The binder covers a largely helical surface of an HNH endonuclease family protein from Rhodobacterales, where leucines, valines and a tryptophan lie among charged side chains. The structures and binding outcomes described here are all computational predictions, and none has been measured.

The target, possibly one domain of the full protein: MSRYADVLDKLEPQVDRKLRAGAKERSTALELTQDEVFALFDALDGNVYLVTRVVKPLLLRLEQASHDGSANYDFPTISVEHVCPQTLEEGSQWAEWYADGEDHSIWLHTIGNLVLLNFRKNSAARNYDFGKKKTKYFAAGDTSPFTLTNEVREFGSWKPEDIEGRRKALLKRLAKDWGLKDTFKKWWENE

The starting design, a 65-residue minibinder: MSEFTKEEKKELKEKYMMKLLFIQIASAFPDERLKEIAKQYPGISVEKLRELKSNGDLVEDIFSD

In silico complex, binder last:
């Protein structure tokens, strides 16, 4: 993961400073308590797209968690895509699936609705239904280089319940790769 | 002095990444949300969350392209 690895490399001076400052207290300098991990899961379960600095690094970390860690994502352009679009055109398939306006606002910016593209986004696609939108994701080679994006191909619809289930699965995947599977289970059971 | 292997250092970077993700996201929380989190998680104080919120903009922009 060269792009995620680049983010991790930016942390090295900060980690080194923390280690020097708290060599005998490093668990308090770099560790999260269980309550902090719970609060982190609450935060990651929310509208992460609105925290624009972290959304792309987060999705790249999810990409790494979706493989055995060997994939290379060194692309000149990486953009974040909303599968269910930010604007629901009147009369569209999207407007029908998200007829309750609370459903759209609840799920729009969660990780369950976000994928990565290796090209610049084109807003002209907002009129496309889900099936046609998928043809834009895979037009050049029948696959995307991103696992998160390829998984969209397997969905026959993209309704609120699809996003809800997917964001739980993605959070669990991330927690497992972080070695926090048991803490995630506790957190989810208290939801 | 290098006490840490490459893998140990990578693990420490991941732990710090988790902390920075929380700091950045918490900095966007409204005050009502901070109070709710502190009430739900007794190991977290409102004072700590307000400190994270006020310092969130000061975190180096390590998440940029």
């Amino acid at each position: 993961m060269s792009r995620y690895a680049d983010v991790l490399d930016k942390l090295e001076p900060q980690v080194d400073r923390k280690l020097r400052a708290g060599a005998k207290e490093r668990s308090t300098a770099l560790e999260l308590t269980q309550d902090e991990v719970f609060a982190l899961f609450d935060a990651l379960d929310g509208n992460v797209y609105l925290v624009t600095r972290v959304v792309k690094p987060l999705l790249l970390r999810l990409e790494q968690a979706s493989h055995d860690g060997s994939a290379n994502y060194d692309f000149p352009t990486i953009s974040v895509e909303h599968v269910c679009p930010q604007t629901l055109e009147e009369g569209s398939q999207w407007a029908e699936w998200y007829a309750d306006g609370e459903d759209h606002s609840i799920w729009l910016h969660t990780i369950g609705n976000l994928v990565l593209l290796n090209f610049r986004k084109n807003s002209a696609a907002r009129n496309y239904d889900f099936g046609k939108k998928k043809t834009k994701y895979f037009a050049a080679g029948d696959t995307s280089p991103f696992t998160l994006t390829n998984e969209v191909r397997e969905f026959g619809s993209w309704k609120p319940e699809d996003i809800e289930g997917r964001r739980k699965a993605l959070l669990k995947r991330l927690a497992k790769d972080w070695g926090l599977k048991d803490t995630f289970k506790k957190w989810w059971e208290n939801e | 002095m290098s006490e840490f292997t490459k893998e140990e250092k990578k693990e420490l970077k991941e732990k710090y990444m988790m902390k920075l993700l929380f700091i950045q996201i918490a900095s966007a929380f409204p005050d009502e949300r901070l109070k709710e989190i502190a009430k739900q998680y007794p190991g977290i104080s409102v004072e700590k969350l307000r400190e994270l919120k006020s310092n969130g903009d000061l975190v180096e922009d390590i998440f940029s392209d």

The binder's first helix initially runs across target Leu11, Leu40 and Trp178. A loop meets the target helix carrying Asp35 and Asp42, and the binder's C-terminal end reaches target Val54 and Pro57. Each step is compared with the baseline, the best design so far.

## Step 1: position 63

Changing binder phenylalanine 63 to leucine is disfavored by the calculation. Phe63, in the third helix, rests against target Val7, Arg53, Val54 and Pro57, whereas the variant cannot be placed reliably. Leucine is still hydrophobic but may be too small to span this patch. The baseline keeps phenylalanine.

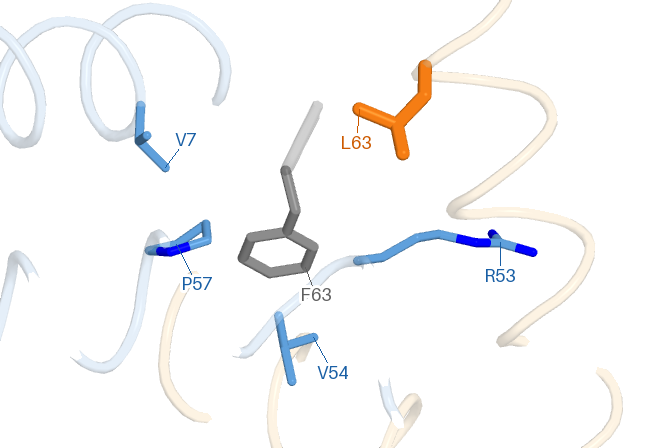
Phenylalanine 63 to leucine, overlaid on the earlier pose near target Val7, Arg53, Val54 and Pro57, with the old side chain gray, the new one orange and target residues blue. Dashes in these pictures mark polar contacts in a single prediction; the text goes by what most predictions agree on, which may be fewer bonds.

## Step 2: position 62

With binder isoleucine 62 changed to tyrosine, the design ranks lower. The neighboring third-helix residue Ile62 touches target Lys10 and Leu11, and with tyrosine the binding mode becomes uncertain. A long ring with a polar tip perhaps fits poorly where a compact branched group sat. Isoleucine stays.

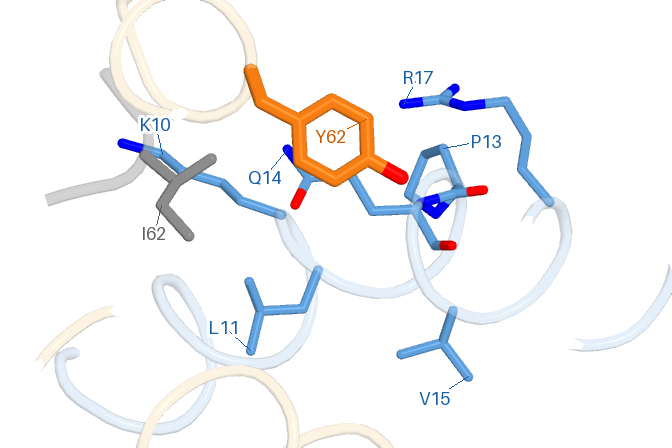
Isoleucine 62 to tyrosine, overlaid on the earlier pose beside target Lys10, Leu11 and Gln14.

## Step 3: position 13

Changing binder lysine 13 to asparagine is predicted to weaken binding greatly. From the first helix, Lys13 forms salt bridges with target Asp9 and Glu12 and lies along Leu8 and Val15. No dependable pose emerges for the variant, plausibly because asparagine has neither the charge nor the reach for this acidic patch. It is dropped.

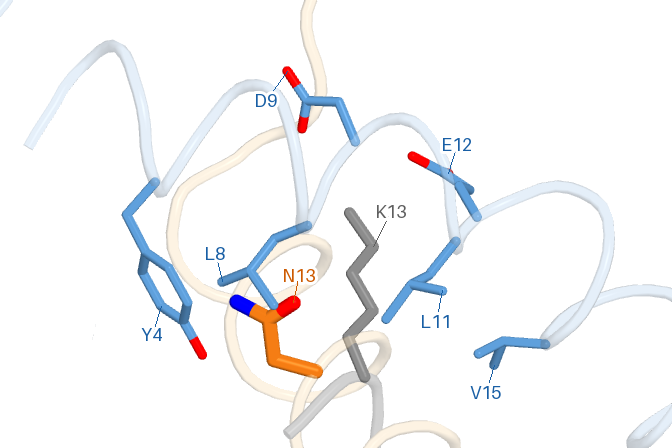
Lysine 13 to asparagine, overlaid on the earlier pose with target Leu8, Asp9, Glu12 and Val15.

## Step 4: position 14

The calculation strongly disfavors binder glutamate 14 to phenylalanine. This first-helix carboxylate hydrogen-bonds to target Tyr4 and Trp178 and pairs with Arg61. A phenyl ring cannot replace those polar interactions, which may be why the variant finds no convincing placement. Glutamate remains.

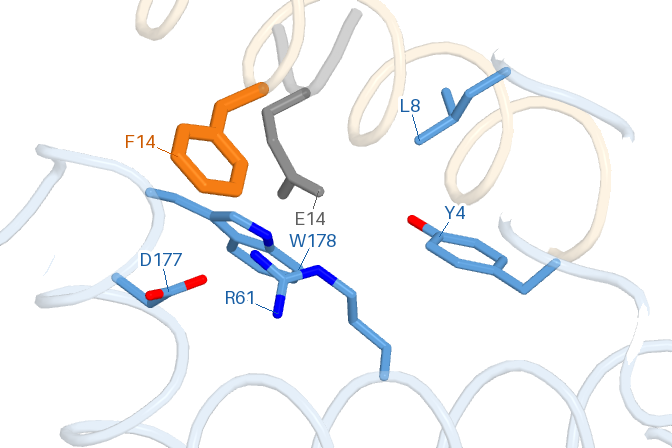
Glutamate 14 to phenylalanine, with target Tyr4, Arg61 and Trp178.

## Step 5: position 4

Binder phenylalanine 4 to leucine ranks far lower. Phe4 sits in the N-terminal loop against target Leu19 and Arg26, while the leucine variant's position is unresolved. A flat aromatic face may suit the arginine better than an aliphatic group does. The baseline is unchanged.

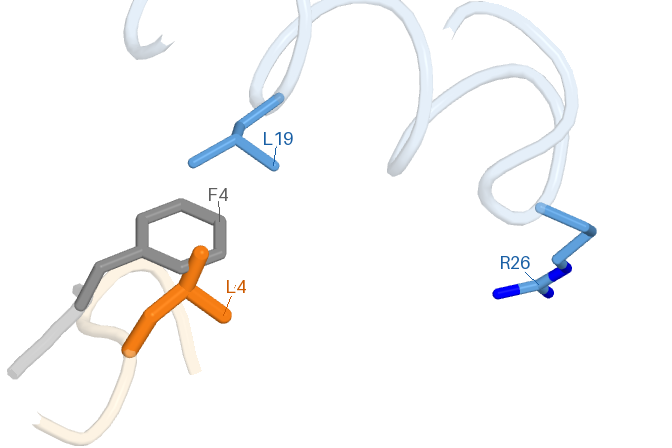
Phenylalanine 4 to leucine, beside target Leu19 and Arg26.

## Step 6: position 18

Much weaker binding is predicted for binder methionine 18 to glutamate. Met18 projects from the first helix onto target Leu40 and Trp178. The variant has no trustworthy model, but burying a charge against these nonpolar residues would probably be costly. Glutamate is not carried forward.

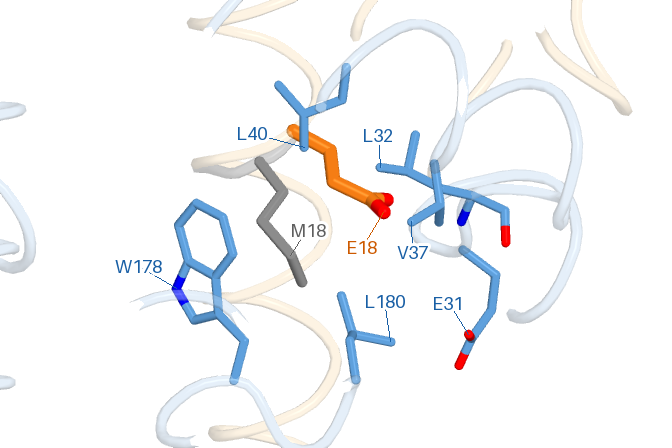
Methionine 18 to glutamate, overlaid on the earlier pose near target Leu40, Trp178 and Leu180.

## Step 7: positions 12 and 16

Together, binder leucine 12 to tyrosine and tyrosine 16 to arginine are strongly disfavored. In the first helix, Leu12 contacts target Leu19 and Leu30. Tyr16 lies among target Leu11, Val15, Lys18 and Leu30 and hydrogen-bonds to Gln14. The double variant does not dock convincingly. Added bulk or added charge could disturb this mostly nonpolar site, and the two effects cannot be separated. Neither substitution is kept.

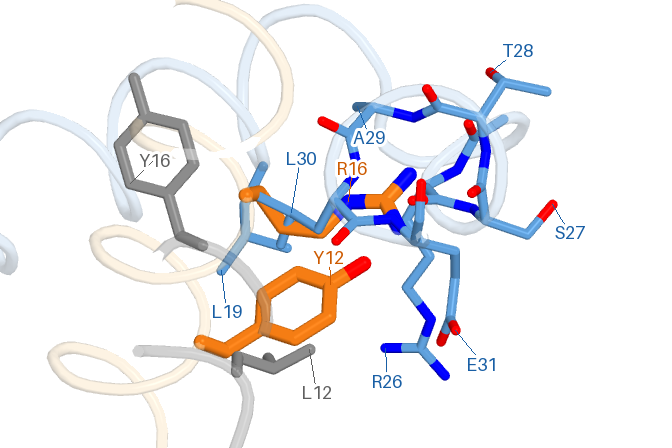
Leucine 12 to tyrosine and tyrosine 16 to arginine, overlaid on the earlier pose near target Leu19, Arg26 and Leu30.

## Step 8: positions 14 and 24

Pairing binder glutamate 14 to leucine with glutamine 24 to tryptophan ranks far below the baseline. Leucine, like phenylalanine earlier, gives up the polar bonding to target Tyr4, Arg61 and Trp178. Further along the first helix, tryptophan adds bulk where Gln24 touched target Val54. The pose is again uncertain. Losing the carboxylate could be enough, so tryptophan cannot be judged separately. Both are discarded.

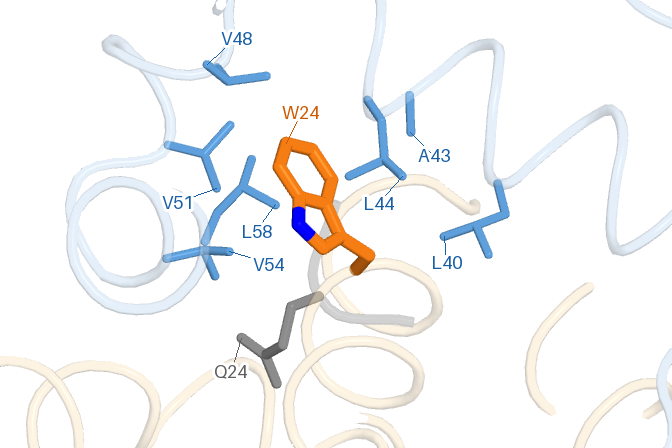
Glutamine 24 to tryptophan, among target Leu40, Ala43, Val51 and Val54.

## Step 9: positions 16 and 41

Binder tyrosine 16 to asparagine, combined with tyrosine 41 to phenylalanine, is predicted to weaken binding sharply. Asparagine removes the ring that met target Leu11, Val15 and Leu30. Phenylalanine keeps the loop's ring, which lay against target Asp35, Phe38 and Ala39, but lacks the hydroxyl for a hydrogen bond to Asp42. With no reliable structure for the pair, either loss could be responsible. Both tyrosines stay.

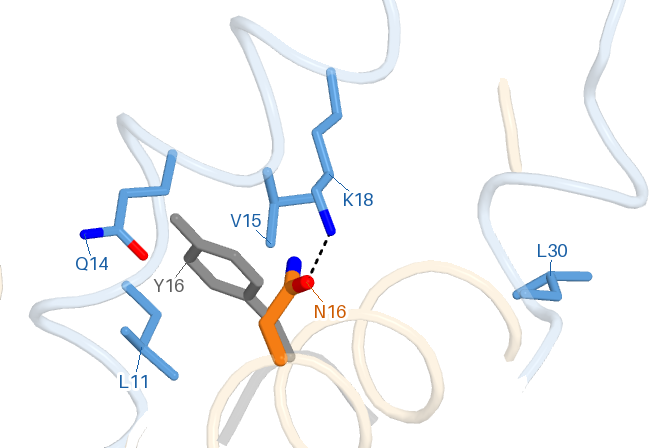
Tyrosine 16 to asparagine, with target Leu11, Gln14, Val15 and Leu30.

## Step 10: position 48

The calculation favors binder lysine 48 to arginine. The third-helix lysine has no persistent partner on the target, whereas arginine forms a salt bridge with Glu36, probably helped by its reach and broad guanidinium group. Binder Phe22 also gains contact with target Leu32 and Glu36, although some packing elsewhere is lost, including binder Phe29 against target Ala43. This becomes the baseline.

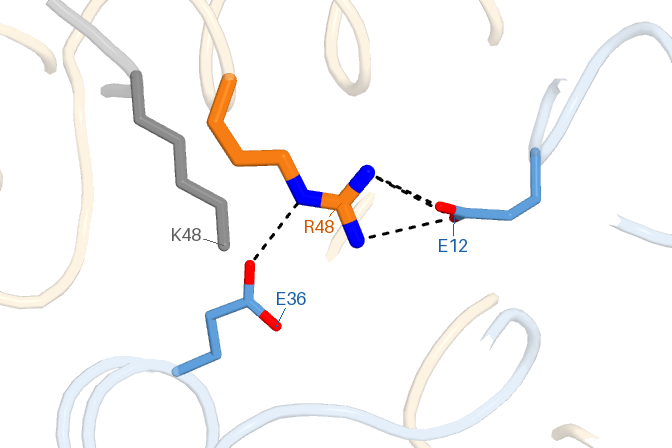
Lysine 48 to arginine, with target Glu12 and Glu36.

## Step 11: position 63

On the Arg48 baseline, binder phenylalanine 63 to leucine ranks much lower. Phe63 here leans on target Pro57; leucine keeps no lasting contact, and the binder shifts. Both tests of this substitution suggest that the larger ring helps seat the C-terminal end. Phenylalanine is retained.

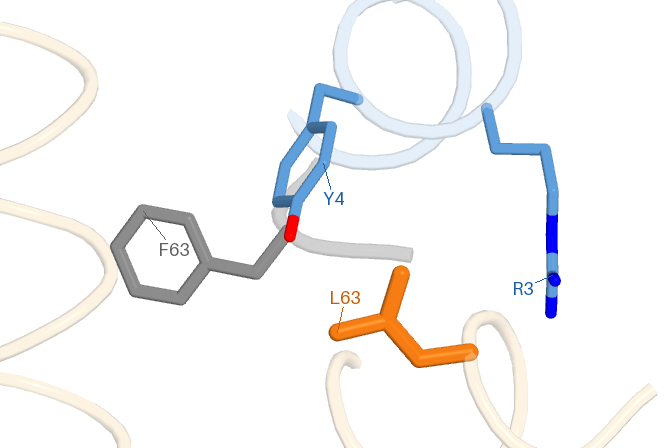
Phenylalanine 63 to leucine, with the old binder overlaid on the new pose and target Arg3 and Tyr4 drawn.

## Step 12: position 55

Binder asparagine 55 to methionine is predicted to strengthen binding substantially. Asn55, in the third helix, makes no consistent target contact, while methionine reaches Lys10 and Leu11. Its flexible nonpolar chain should suit both the leucine and the lysine's hydrocarbon stem.

The binder also moves, so the gain may reflect the whole new arrangement. Binder Leu12 and Tyr16 now meet target Val7 and Leu8, respectively, and binder Lys19 hydrogen-bonds to the backbone of target Leu11. Binder Gln24 and Ile25 leave target Val54. Met55 joins the baseline.

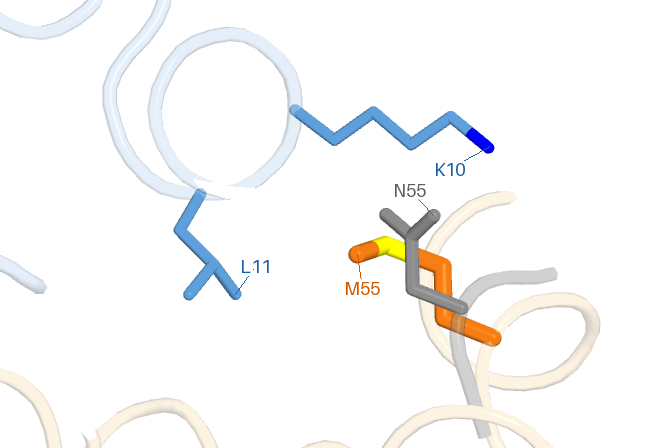
Asparagine 55 to methionine, beside target Lys10 and Leu11.

## Step 13: positions 18 and 19

The combination of binder methionine 18 to proline and lysine 19 to glycine ranks higher. Met18 had been touching target Glu31, Leu40, Trp178 and Leu180, and proline keeps only Trp178. Glycine gives up the hydrogen bond to target Leu11 and merely grazes Leu30 and Leu32. Elsewhere, the backbone of binder Lys13 gains a hydrogen bond to target Arg61, and binder Lys15 and Leu20 meet target Tyr4 and Leu30, respectively.

The local contacts do not explain the gain. Both residues usually destabilize helices, so they may let the first helix settle differently, but neither can be credited alone. Both enter the baseline.

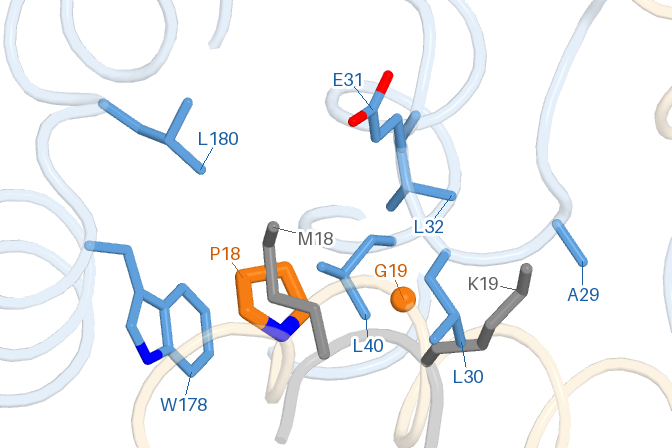
Methionine 18 to proline and lysine 19 to glycine, near target Leu30, Leu32, Leu40 and Trp178.

## Step 14: position 15

Binder lysine 15 to asparagine leaves the ranking essentially unchanged. Either side chain lies against target Tyr4 from the first helix, although binder Glu11 loses its contact with that ring. The positive charge seems dispensable here. The baseline keeps lysine.

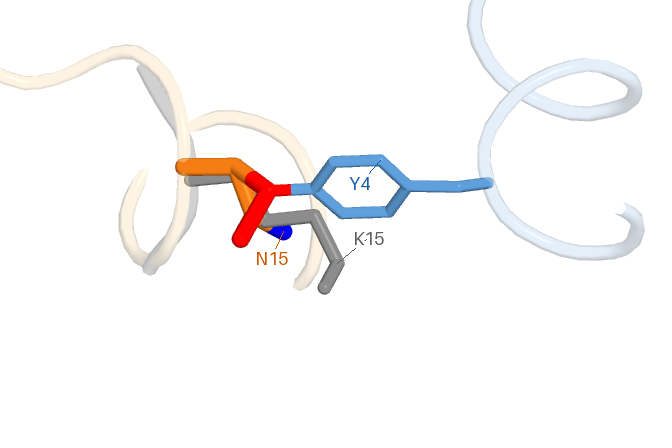
Lysine 15 to asparagine, beside target Tyr4.

## Step 15: position 16

Binder tyrosine 16 to valine is disfavored by the calculation. Tyrosine spans target Leu8 and Leu30, while valine keeps Leu30 but trades Leu8 for Tyr4. Binder Leu21 gains target Val54, but binder Glu11 leaves target Tyr4, and the backbone hydrogen bond from binder Lys13 to target Arg61 disappears. A large ring probably fills this site better, consistent with the earlier paired substitutions. Tyrosine stays.

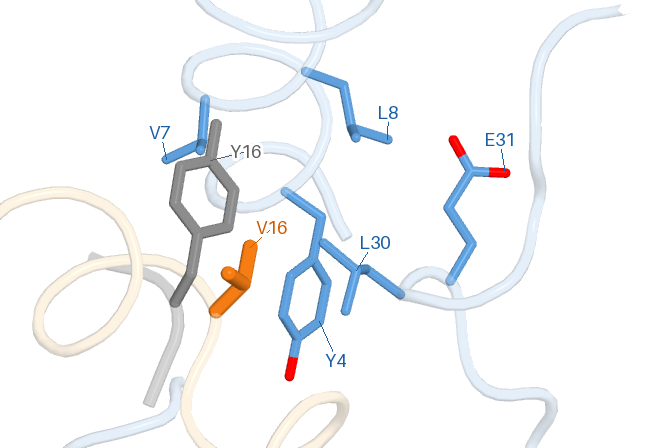
Tyrosine 16 to valine, with target Tyr4, Leu8 and Leu30.

## The resulting design

The best design overall is that of step 13, carrying Pro18, Gly19, Arg48 and Met55: MSEFTKEEKKELKEKYMPGLLFIQIASAFPDERLKEIAKQYPGISVERLRELKSMGDLVEDIFSD

It ranks far above the start, and its interface is predicted with confidence.

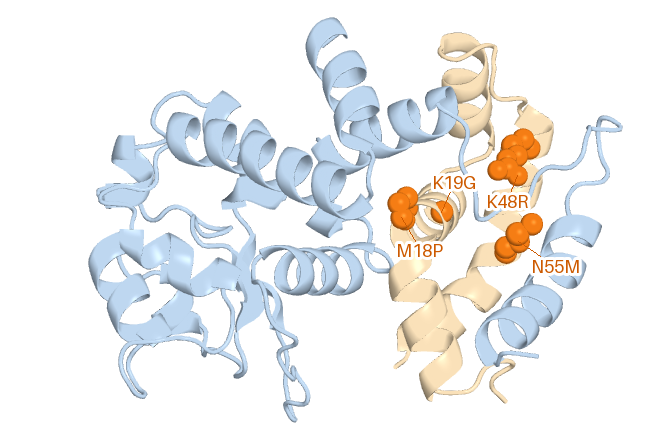
The whole final complex, with the target pale blue, the binder pale orange and side chains that differ from the start as orange spheres.

## What this target wants

The predictions favor broad nonpolar contact edged with polar pairs. In the final model, binder Tyr16 and Leu20 cover target Leu30, binder Met17, Pro18 and Leu21 gather at target Trp178, and binder Phe22 meets target Leu32, Ala39 and Leu40. At the edges, binder Tyr41 hydrogen-bonds to target Asp42, and binder Asp57 and Glu60 pair with target Arg53.

Single substitutions support aromatic rings at binder positions 4, 16 and 63, arginine at 48 for target Glu36, and methionine at 55, which ends up against target Ala29. Proline 18 and glycine 19 are supported only as a pair, and position 15 tolerates asparagine.

Besides shrinking those rings, the calculations argue against asparagine at binder position 13, a hydrophobic residue at 14, glutamate at 18 and tyrosine at 62. These last preferences, like that at position 4, come from the starting pose and may not all carry over now that the binder has moved.